# A nanobody for a sigma-70 region 4 protein, step by step

The target is an RNA polymerase sigma factor 70 region 4 type 2 domain-containing protein from Sphingomonadaceae: MTGIDEDPDRIRAAVAALPEPMRSVFRLHSADGLDYPTIGNRLGISVCEVERQLAAAIVEIGRTLSNAPDG

The starting binder is a 123-residue nanobody: QLQLVESGGGLVQPGGSLRLSCEASGFLVSEADMGWYRQAPGKQRELVAFIMSSGTPAYADSVKGRFTISRDNAKNTVYLQMNSLRPEDTAIYYCAKVVFSPRGGIIHLKAYWGKGTPVTVSS

Co-folded model of the target and the binder:
Amino acid sequence: MTGIDEDPDRIRAAVAALPEPMRSVFRLHSADGLDYPTIGNRLGISVCEVERQLAAAIVEIGRTLSNAPDG
Amino acid sequence: QLQLVESGGGLVQPGGSLRLSCEASGFLVSEADMGWYRQAPGKQRELVAFIMSSGTPAYADSVKGRFTISRDNAKNTVYLQMNSLRPEDTAIYYCAKVVFSPRGGIIHLKAYWGKGTPVTVSS
Repeated sequence: MTGIDEDPDRIRAAVAALPEPMRSVFRLHSADGLDYPTIGNRLGISVCEVERQLAAAIVEIGRTLSNAPDG
Repeated sequence: QLQLVESGGGLVQPGGSLRLSCEASGFLVSEADMGWYRQAPGKQRELVAFIMSSGTPAYADSVKGRFTISRDNAKNTVYLQMNSLRPEDTAIYYCAKVVFSPRGGIIHLKAYWGKGTPVTVSS
């Protein structure tokens, strides 16, 4: 079982391309380390919506950033 | 040690269905963010389905309405139900544990996946 690190520049570009509120939710969670209730309070959305937006962000980022086939 | 073992792949006709399974060991799927990646020949590996530790799922637009990710925490297993399969779904499918690691304002994504299970959709 092998882990692969994504290129941070590609991740930054993919995050910048996310629509709001998805981008804000992802940054507050993954860059700033805030928990779901704090993110929800800051953005005026429910914890359930924070989770939904975060999951959607992760799929969108992961869809475009997977590495080329292992040689 | 962390292991992910995928199974359930095979050859299926367009419009058909398959259910992929992923047995995890070395960690609890209930406490992890889990996903299914796929890689078609000559293409980049892409995340197509994701389930948060809370149980909230998300999907790539290309598979929404056709694929369903789920899990059985008692069996420490993640599933991908694939319906209405198309030739474009032909790929090796990998179960993955997905981790985001912020470091100095830069976000790193790591995915840990198994050997994969091949799926071929062909008439």

The nanobody's CDR2 and nearby framework lie against the target helix that carries E51, A55 and I58. CDR3 reaches target I11, F26 and A31, and pairs backbone to backbone with the target's N-terminal loop. Numbering runs sequentially along each chain, not by an antibody scheme. However plausible they look, all structures and binding effects here are computed, not measured.

## 1. A111L

Q: Binder A111, in CDR3, shares a backbone hydrogen bond with target I4. Would dropping A111L mean missing a better binder?

A: No, it is predicted to bind about the same. Leucine keeps the backbone bond, while binder F50 and M52 lose some packing. The starting design remains the reference, the best so far, on which the next step builds.

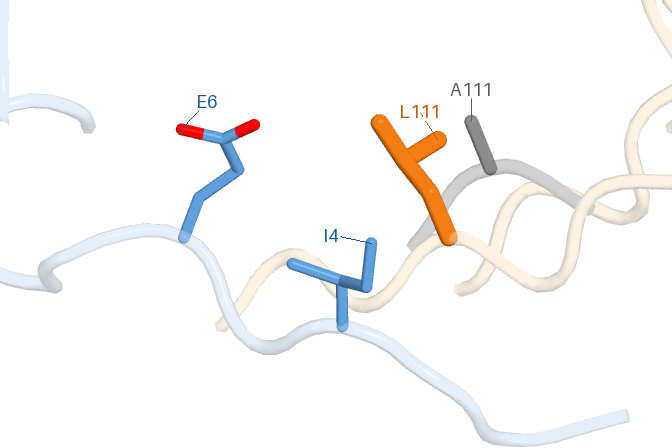
A111L near target I4 and E6, with the old side chain gray, the new one orange and target residues blue. Only one of the repeated predictions is pictured each time, with dashes for its possible hydrogen bonds; the text follows the consensus of the predictions, so the two can differ.

## 2. I107V

Q: Binder I107, in CDR3, rests against target I11, F26, S30 and A31. Will the target be bound less tightly after I107V?

A: No, about equally tightly in the prediction. Valine retains only target F26 and S30, so the shorter reach seems tolerable. The reference keeps isoleucine.

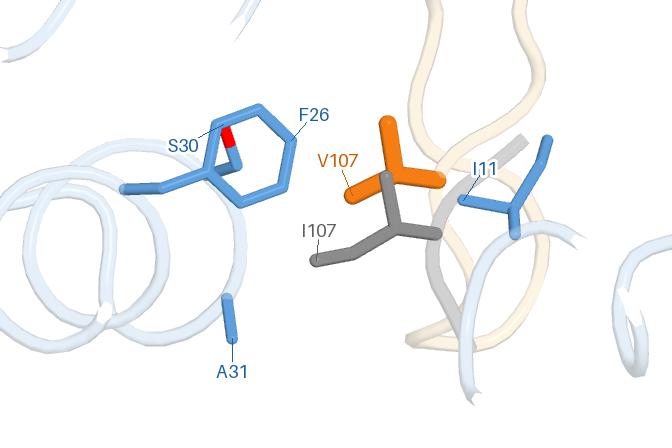
I107V among target I11, F26, S30 and A31.

## 3. A111T

Q: Binder A111 holds target I4 through its backbone. Should A111T be considered a gain-of-binding variant?

A: Yes, it gains predicted binding and becomes the reference. The backbone bond persists, and binder Y112 now meets target T2, though F50 and M52 lose the same packing as with leucine. Threonine branches at its beta carbon, unlike alanine or leucine, which may favor the extended backbone this pairing needs.

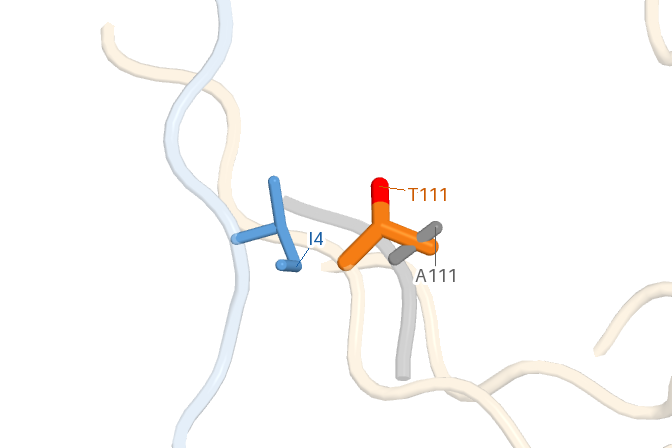
A111T beside target I4.

## 4. F50M

Q: Binder F50, in CDR2, leans on target I58. What happens to binding if we go with F50M?

A: Predicted binding gets weaker, so F50 stays. Methionine still reaches target I58, but a flexible chain may cover this hydrophobic spot less well than a rigid ring.

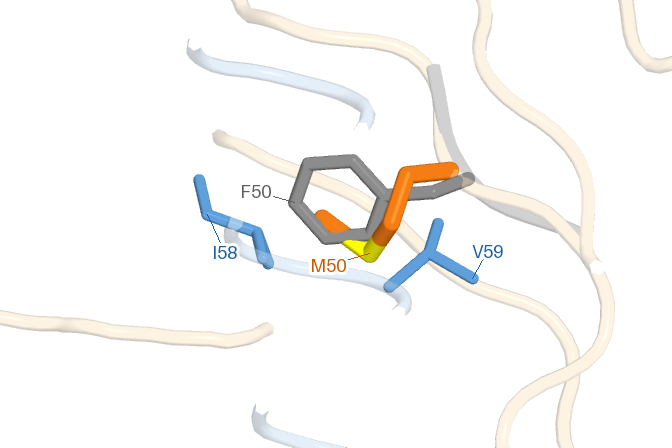
F50M beside target I58 and V59.

## 5. S101H and H108N

Q: In CDR3, binder S101 grazes target S30, and binder H108 has no consistent partner. I'm tempted to drop S101H with H108N. Would I miss a better binder?

A: No, drop the pair; predicted binding declines. The complex cannot be modelled reliably, so contacts offer no explanation, and neither replacement can be singled out.

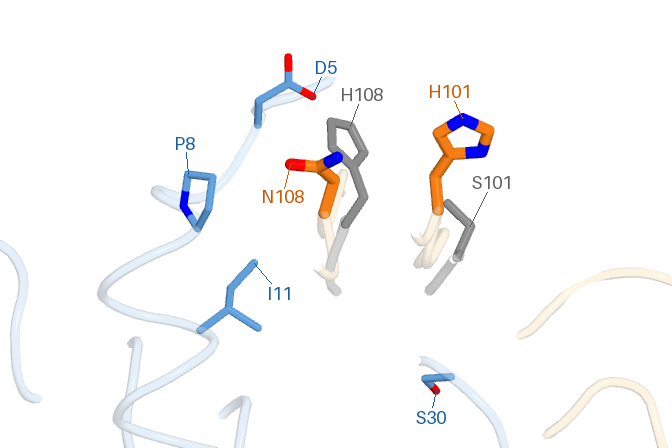
S101H and H108N with target D5, P8, I11 and S30.

## 6. I106L

Q: Binder I106, in CDR3, only brushes target P8. Will the target be held less tightly after I106L?

A: No, the predicted hold is about equal, and the reference stands. Leucine skims target R12 instead, which suggests that neither side chain contributes much here.

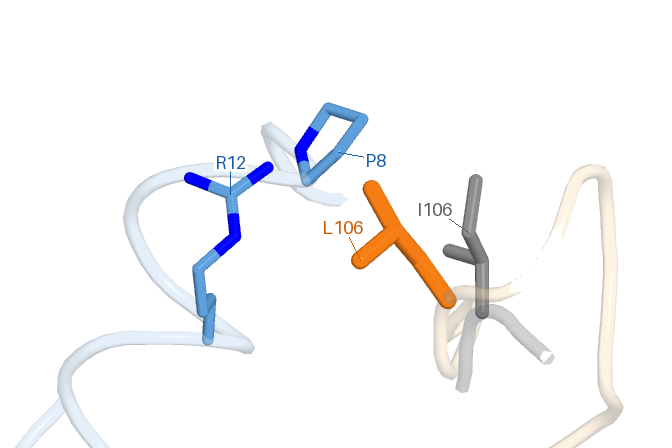
I106L near target P8 and R12.

## 7. A58W

Q: Binder A58, in CDR2, sits against target A55. Does A58W count as a gain-of-binding variant?

A: No, it loses predicted binding and is set aside. Tryptophan lies on target V59 instead, and the salt bridge from binder K110 to target D5 disappears. The large ring may nudge the nanobody out of position.

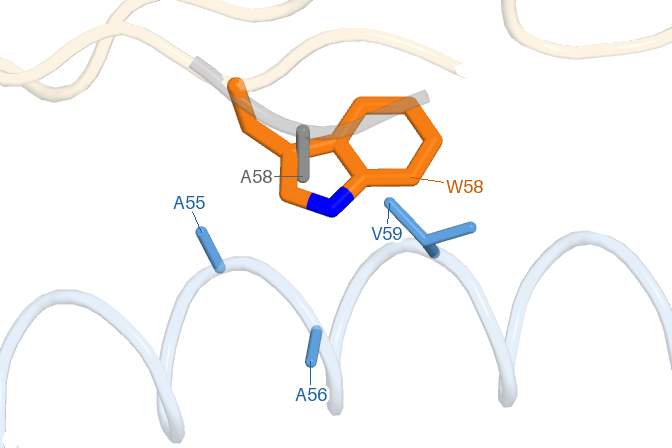
A58W beside target A55, A56 and V59.

## 8. T56I

Q: Binder T56, in CDR2, touches target E51 and hydrogen-bonds to it. What does T56I do to binding?

A: Nothing really; predicted binding is roughly unchanged, and T56 stays. Isoleucine keeps the packing without the hydrogen bond, which may be worth little where water can compete for the glutamate.

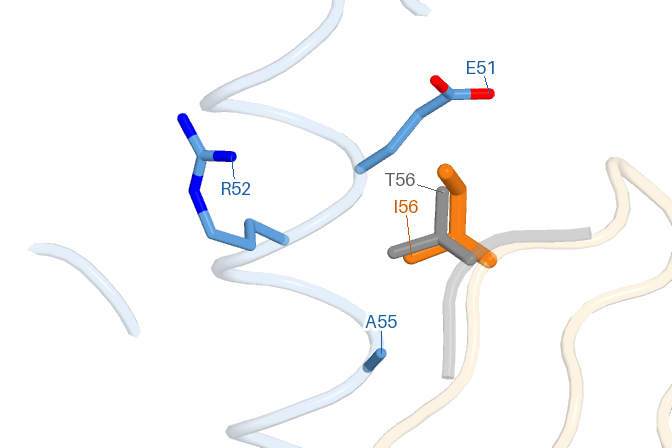
T56I near target E51, R52 and A55.

## 9. F100G and L109V

Q: In CDR3, binder F100 contacts target F26, while binder L109 touches target E6 and I11 and bonds to E6's backbone. Would skipping F100G with L109V cost us a better binder?

A: No, skip it; predicted binding falls steeply. No dependable bound arrangement emerges. Glycine removes a ring and loosens the loop, and valine shortens a hydrophobic side chain, so either could be responsible.

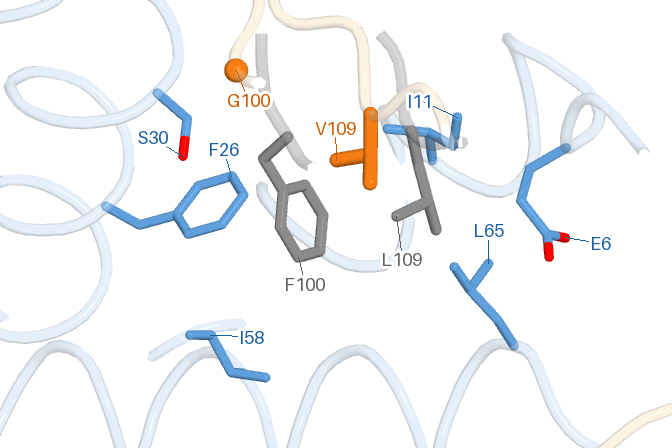
F100G and L109V with target E6, I11, F26, S30, I58 and L65.

## 10. Y112H

Q: Binder Y112, in CDR3, lies over target T2 and G3. Will the target be bound less tightly after Y112H?

A: Yes, less tightly by prediction, so tyrosine stays. Histidine touches the same residues, but binder K110 loses its salt bridge to target D5. The smaller ring may support the target's loop less well.

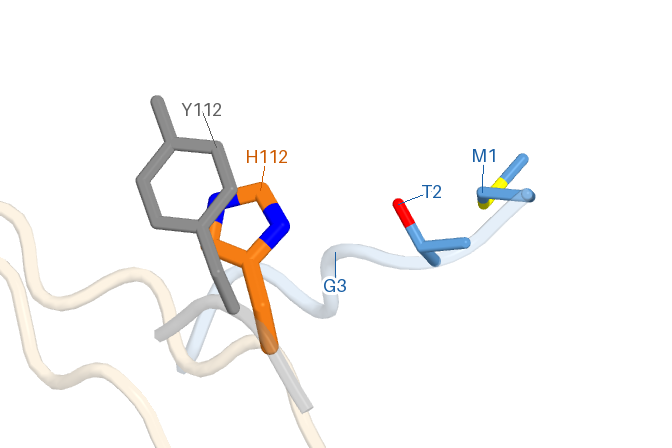
Y112H beside target M1, T2 and G3.

## 11. I107L and K110R

Q: Binder I107 contacts target I11, F26, S30 and A31. Binder K110, also in CDR3, touches target G3 and forms a salt bridge with D5. Is I107L with K110R a gain-of-binding variant?

A: Yes, the predicted gain is large, and both replacements enter the reference. Leucine keeps all those partners but target S30, arginine keeps both of lysine's, and binder I106 settles onto target P8. Leucine may fit the hydrophobic patch better, or arginine's broad charged group may engage the aspartate better; this step cannot separate them.

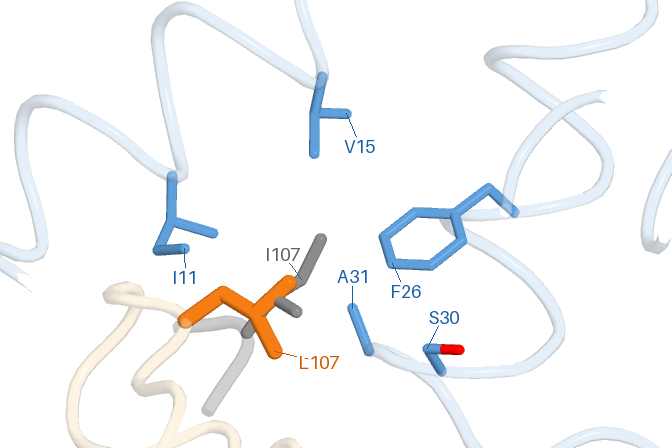
I107L among target I11, V15, F26, S30 and A31.

## 12. Y112R

Q: Binder Y112 now covers target M1, T2 and G3. What happens if we go with Y112R?

A: Predicted binding weakens, and the reference stands. Arginine trades that packing for a hydrogen bond to target I4's backbone and a salt bridge with D5. Binder R110 already pairs with that aspartate, so a second charge probably cannot repay the loss of the ring.

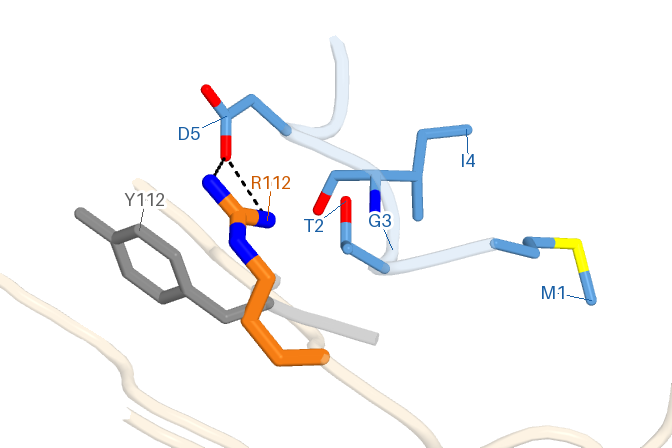
Y112R along target M1 through D5.

## 13. A58I

Q: Binder A58 still faces target A55. I'm tempted to drop A58I from the panel. Would that mean missing a better binder?

A: No, drop it; predicted binding declines sharply. Isoleucine touches target A55 and I58, but binder L47, M52 and T56 each lose a contact with that helix. As with tryptophan, crowding is the likely cause, and branching close to the backbone may be even harder to accommodate.

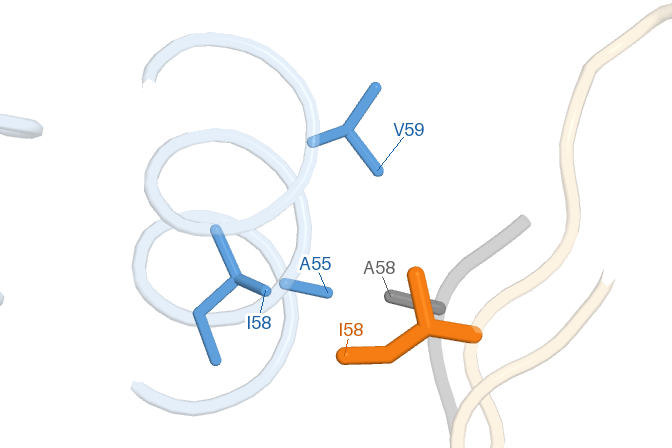
A58I against target A55, I58 and V59.

## 14. T111W

Q: Binder T111 pairs with the backbone of target I4. Will T111W loosen the hold on the target?

A: Yes, predicted binding is much weaker, so threonine stays. The variant has no trustworthy placement on the target. Since leucine is tolerated here, tryptophan may simply exceed the available room.

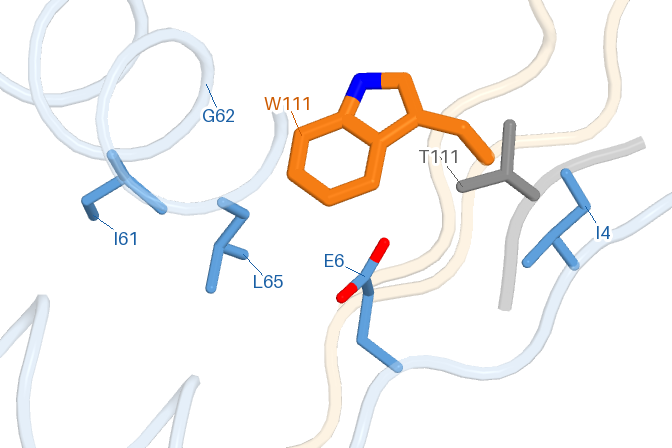
T111W with target I4, E6, I61, G62 and L65.

## 15. R110I and Y112S

Q: Binder R110 touches target G3 and pairs with D5's charge, while binder Y112 covers target M1 to G3. Should R110I with Y112S be considered a gain in binding?

A: No, the predicted loss is large, and neither is kept. Isoleucine touches target G3 and D5 without a salt bridge, and serine hardly reaches the loop. Binder R103 picks up a bridge to target D5, apparently too little to offset the combined loss of charge and ring.

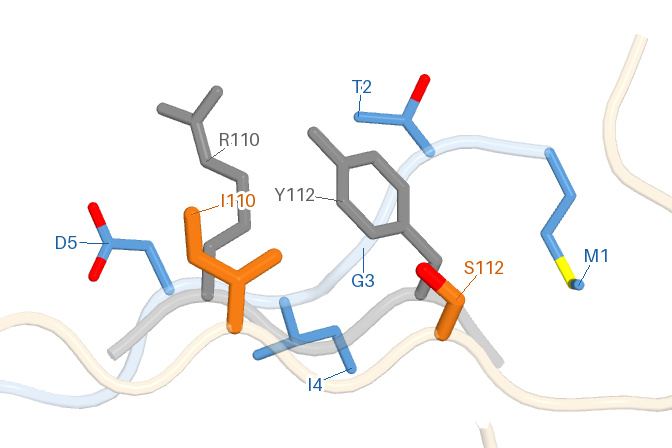
R110I and Y112S along target M1 through D5.

## 16. R110H

Q: With binder R110 on target G3 and bridged to D5, what happens if we choose R110H alone?

A: Predicted binding gets far weaker, so arginine stays. Histidine touches target G3, I4 and D5, but offers D5 a hydrogen bond in place of the salt bridge. Histidine is mostly neutral, which suggests that this position needs a positive charge.

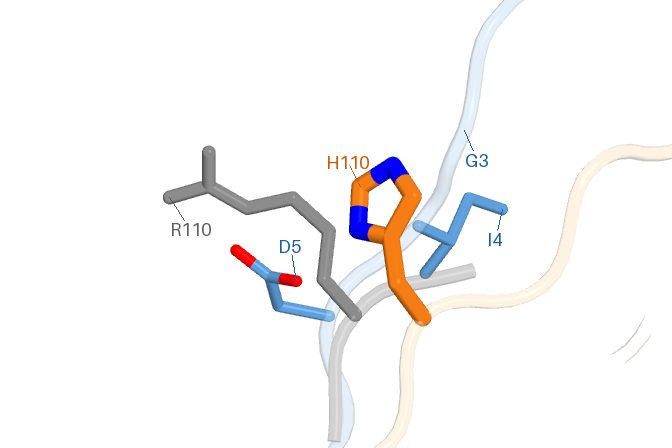
R110H beside target G3, I4 and D5.

## 17. F50K

Q: Binder F50 still rests on target I58. Would leaving out F50K mean missing a better binder?

A: No, leave it out; predicted binding drops heavily. The modelled complex is too uncertain to show contacts. Lysine, like methionine, lacks the ring, and placing its charge against a hydrophobic surface probably adds a penalty.

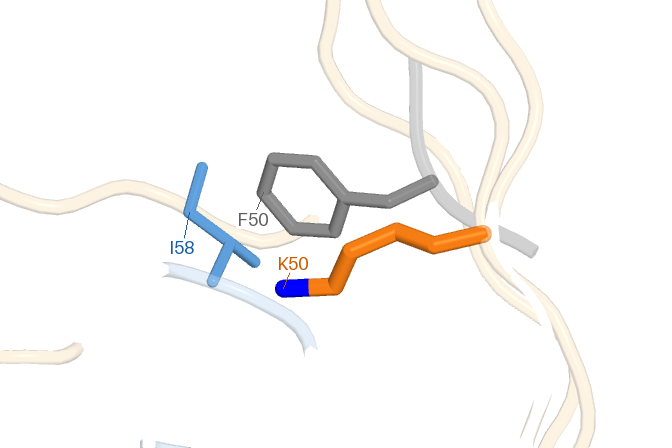
F50K beside target I58.

## 18. M52L

Q: Binder M52, in CDR2, lies against target L54 and A55. Will the target be bound less tightly after M52L?

A: No, more tightly in the prediction, and this becomes the reference. Leucine keeps both contacts and adds target E51, while binder T56 reaches target R52 and binder F100 trades target S30 for I61. The less flexible leucine may seat more snugly on the helix.

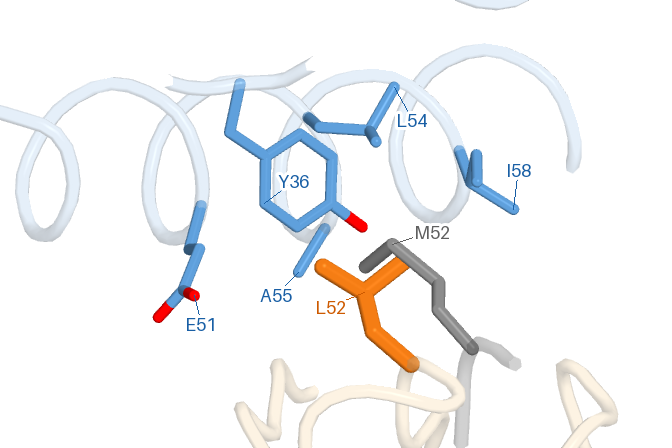
M52L among target Y36, E51, L54, A55 and I58.

## What the predictions favor

The best design overall carries M52L, I107L, K110R and A111T, and is predicted to bind far better than the start: QLQLVESGGGLVQPGGSLRLSCEASGFLVSEADMGWYRQAPGKQRELVAFILSSGTPAYADSVKGRFTISRDNAKNTVYLQMNSLRPEDTAIYYCAKVVFSPRGGILHLRTYWGKGTPVTVSS

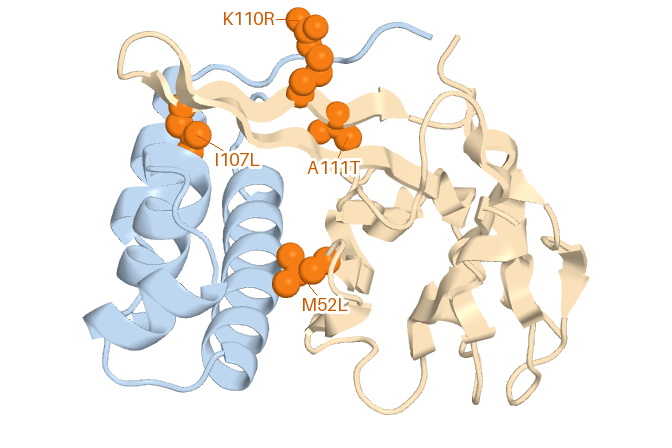
The whole final complex, with the target pale blue, the binder pale orange and side chains that differ from the start as orange spheres.

Along the target's N-terminal loop, the predictions favor backbone pairing through binder L109 and T111, a positive charge at 110 facing target D5, and tyrosine at 112 over target M1 to G3. On the hydrophobic patch around target I11 and F26, the best design uses binder F100 and L107, although neither the removal of F100 nor the leucine at 107 is tested alone.

Against the helix bearing target A55 and I58, the predictions favor an aromatic ring at binder position 50, leucine at 52 and a small alanine at 58. Binder positions 56 and 106 appear more forgiving.

The binder changes to avoid, on these predictions, are added bulk at 58, tryptophan at 111, loss of the charge at 110, and giving up the phenylalanine at 50 or the tyrosine at 112. New contacts alone are a poor guide, since several variants add them and still lose predicted binding.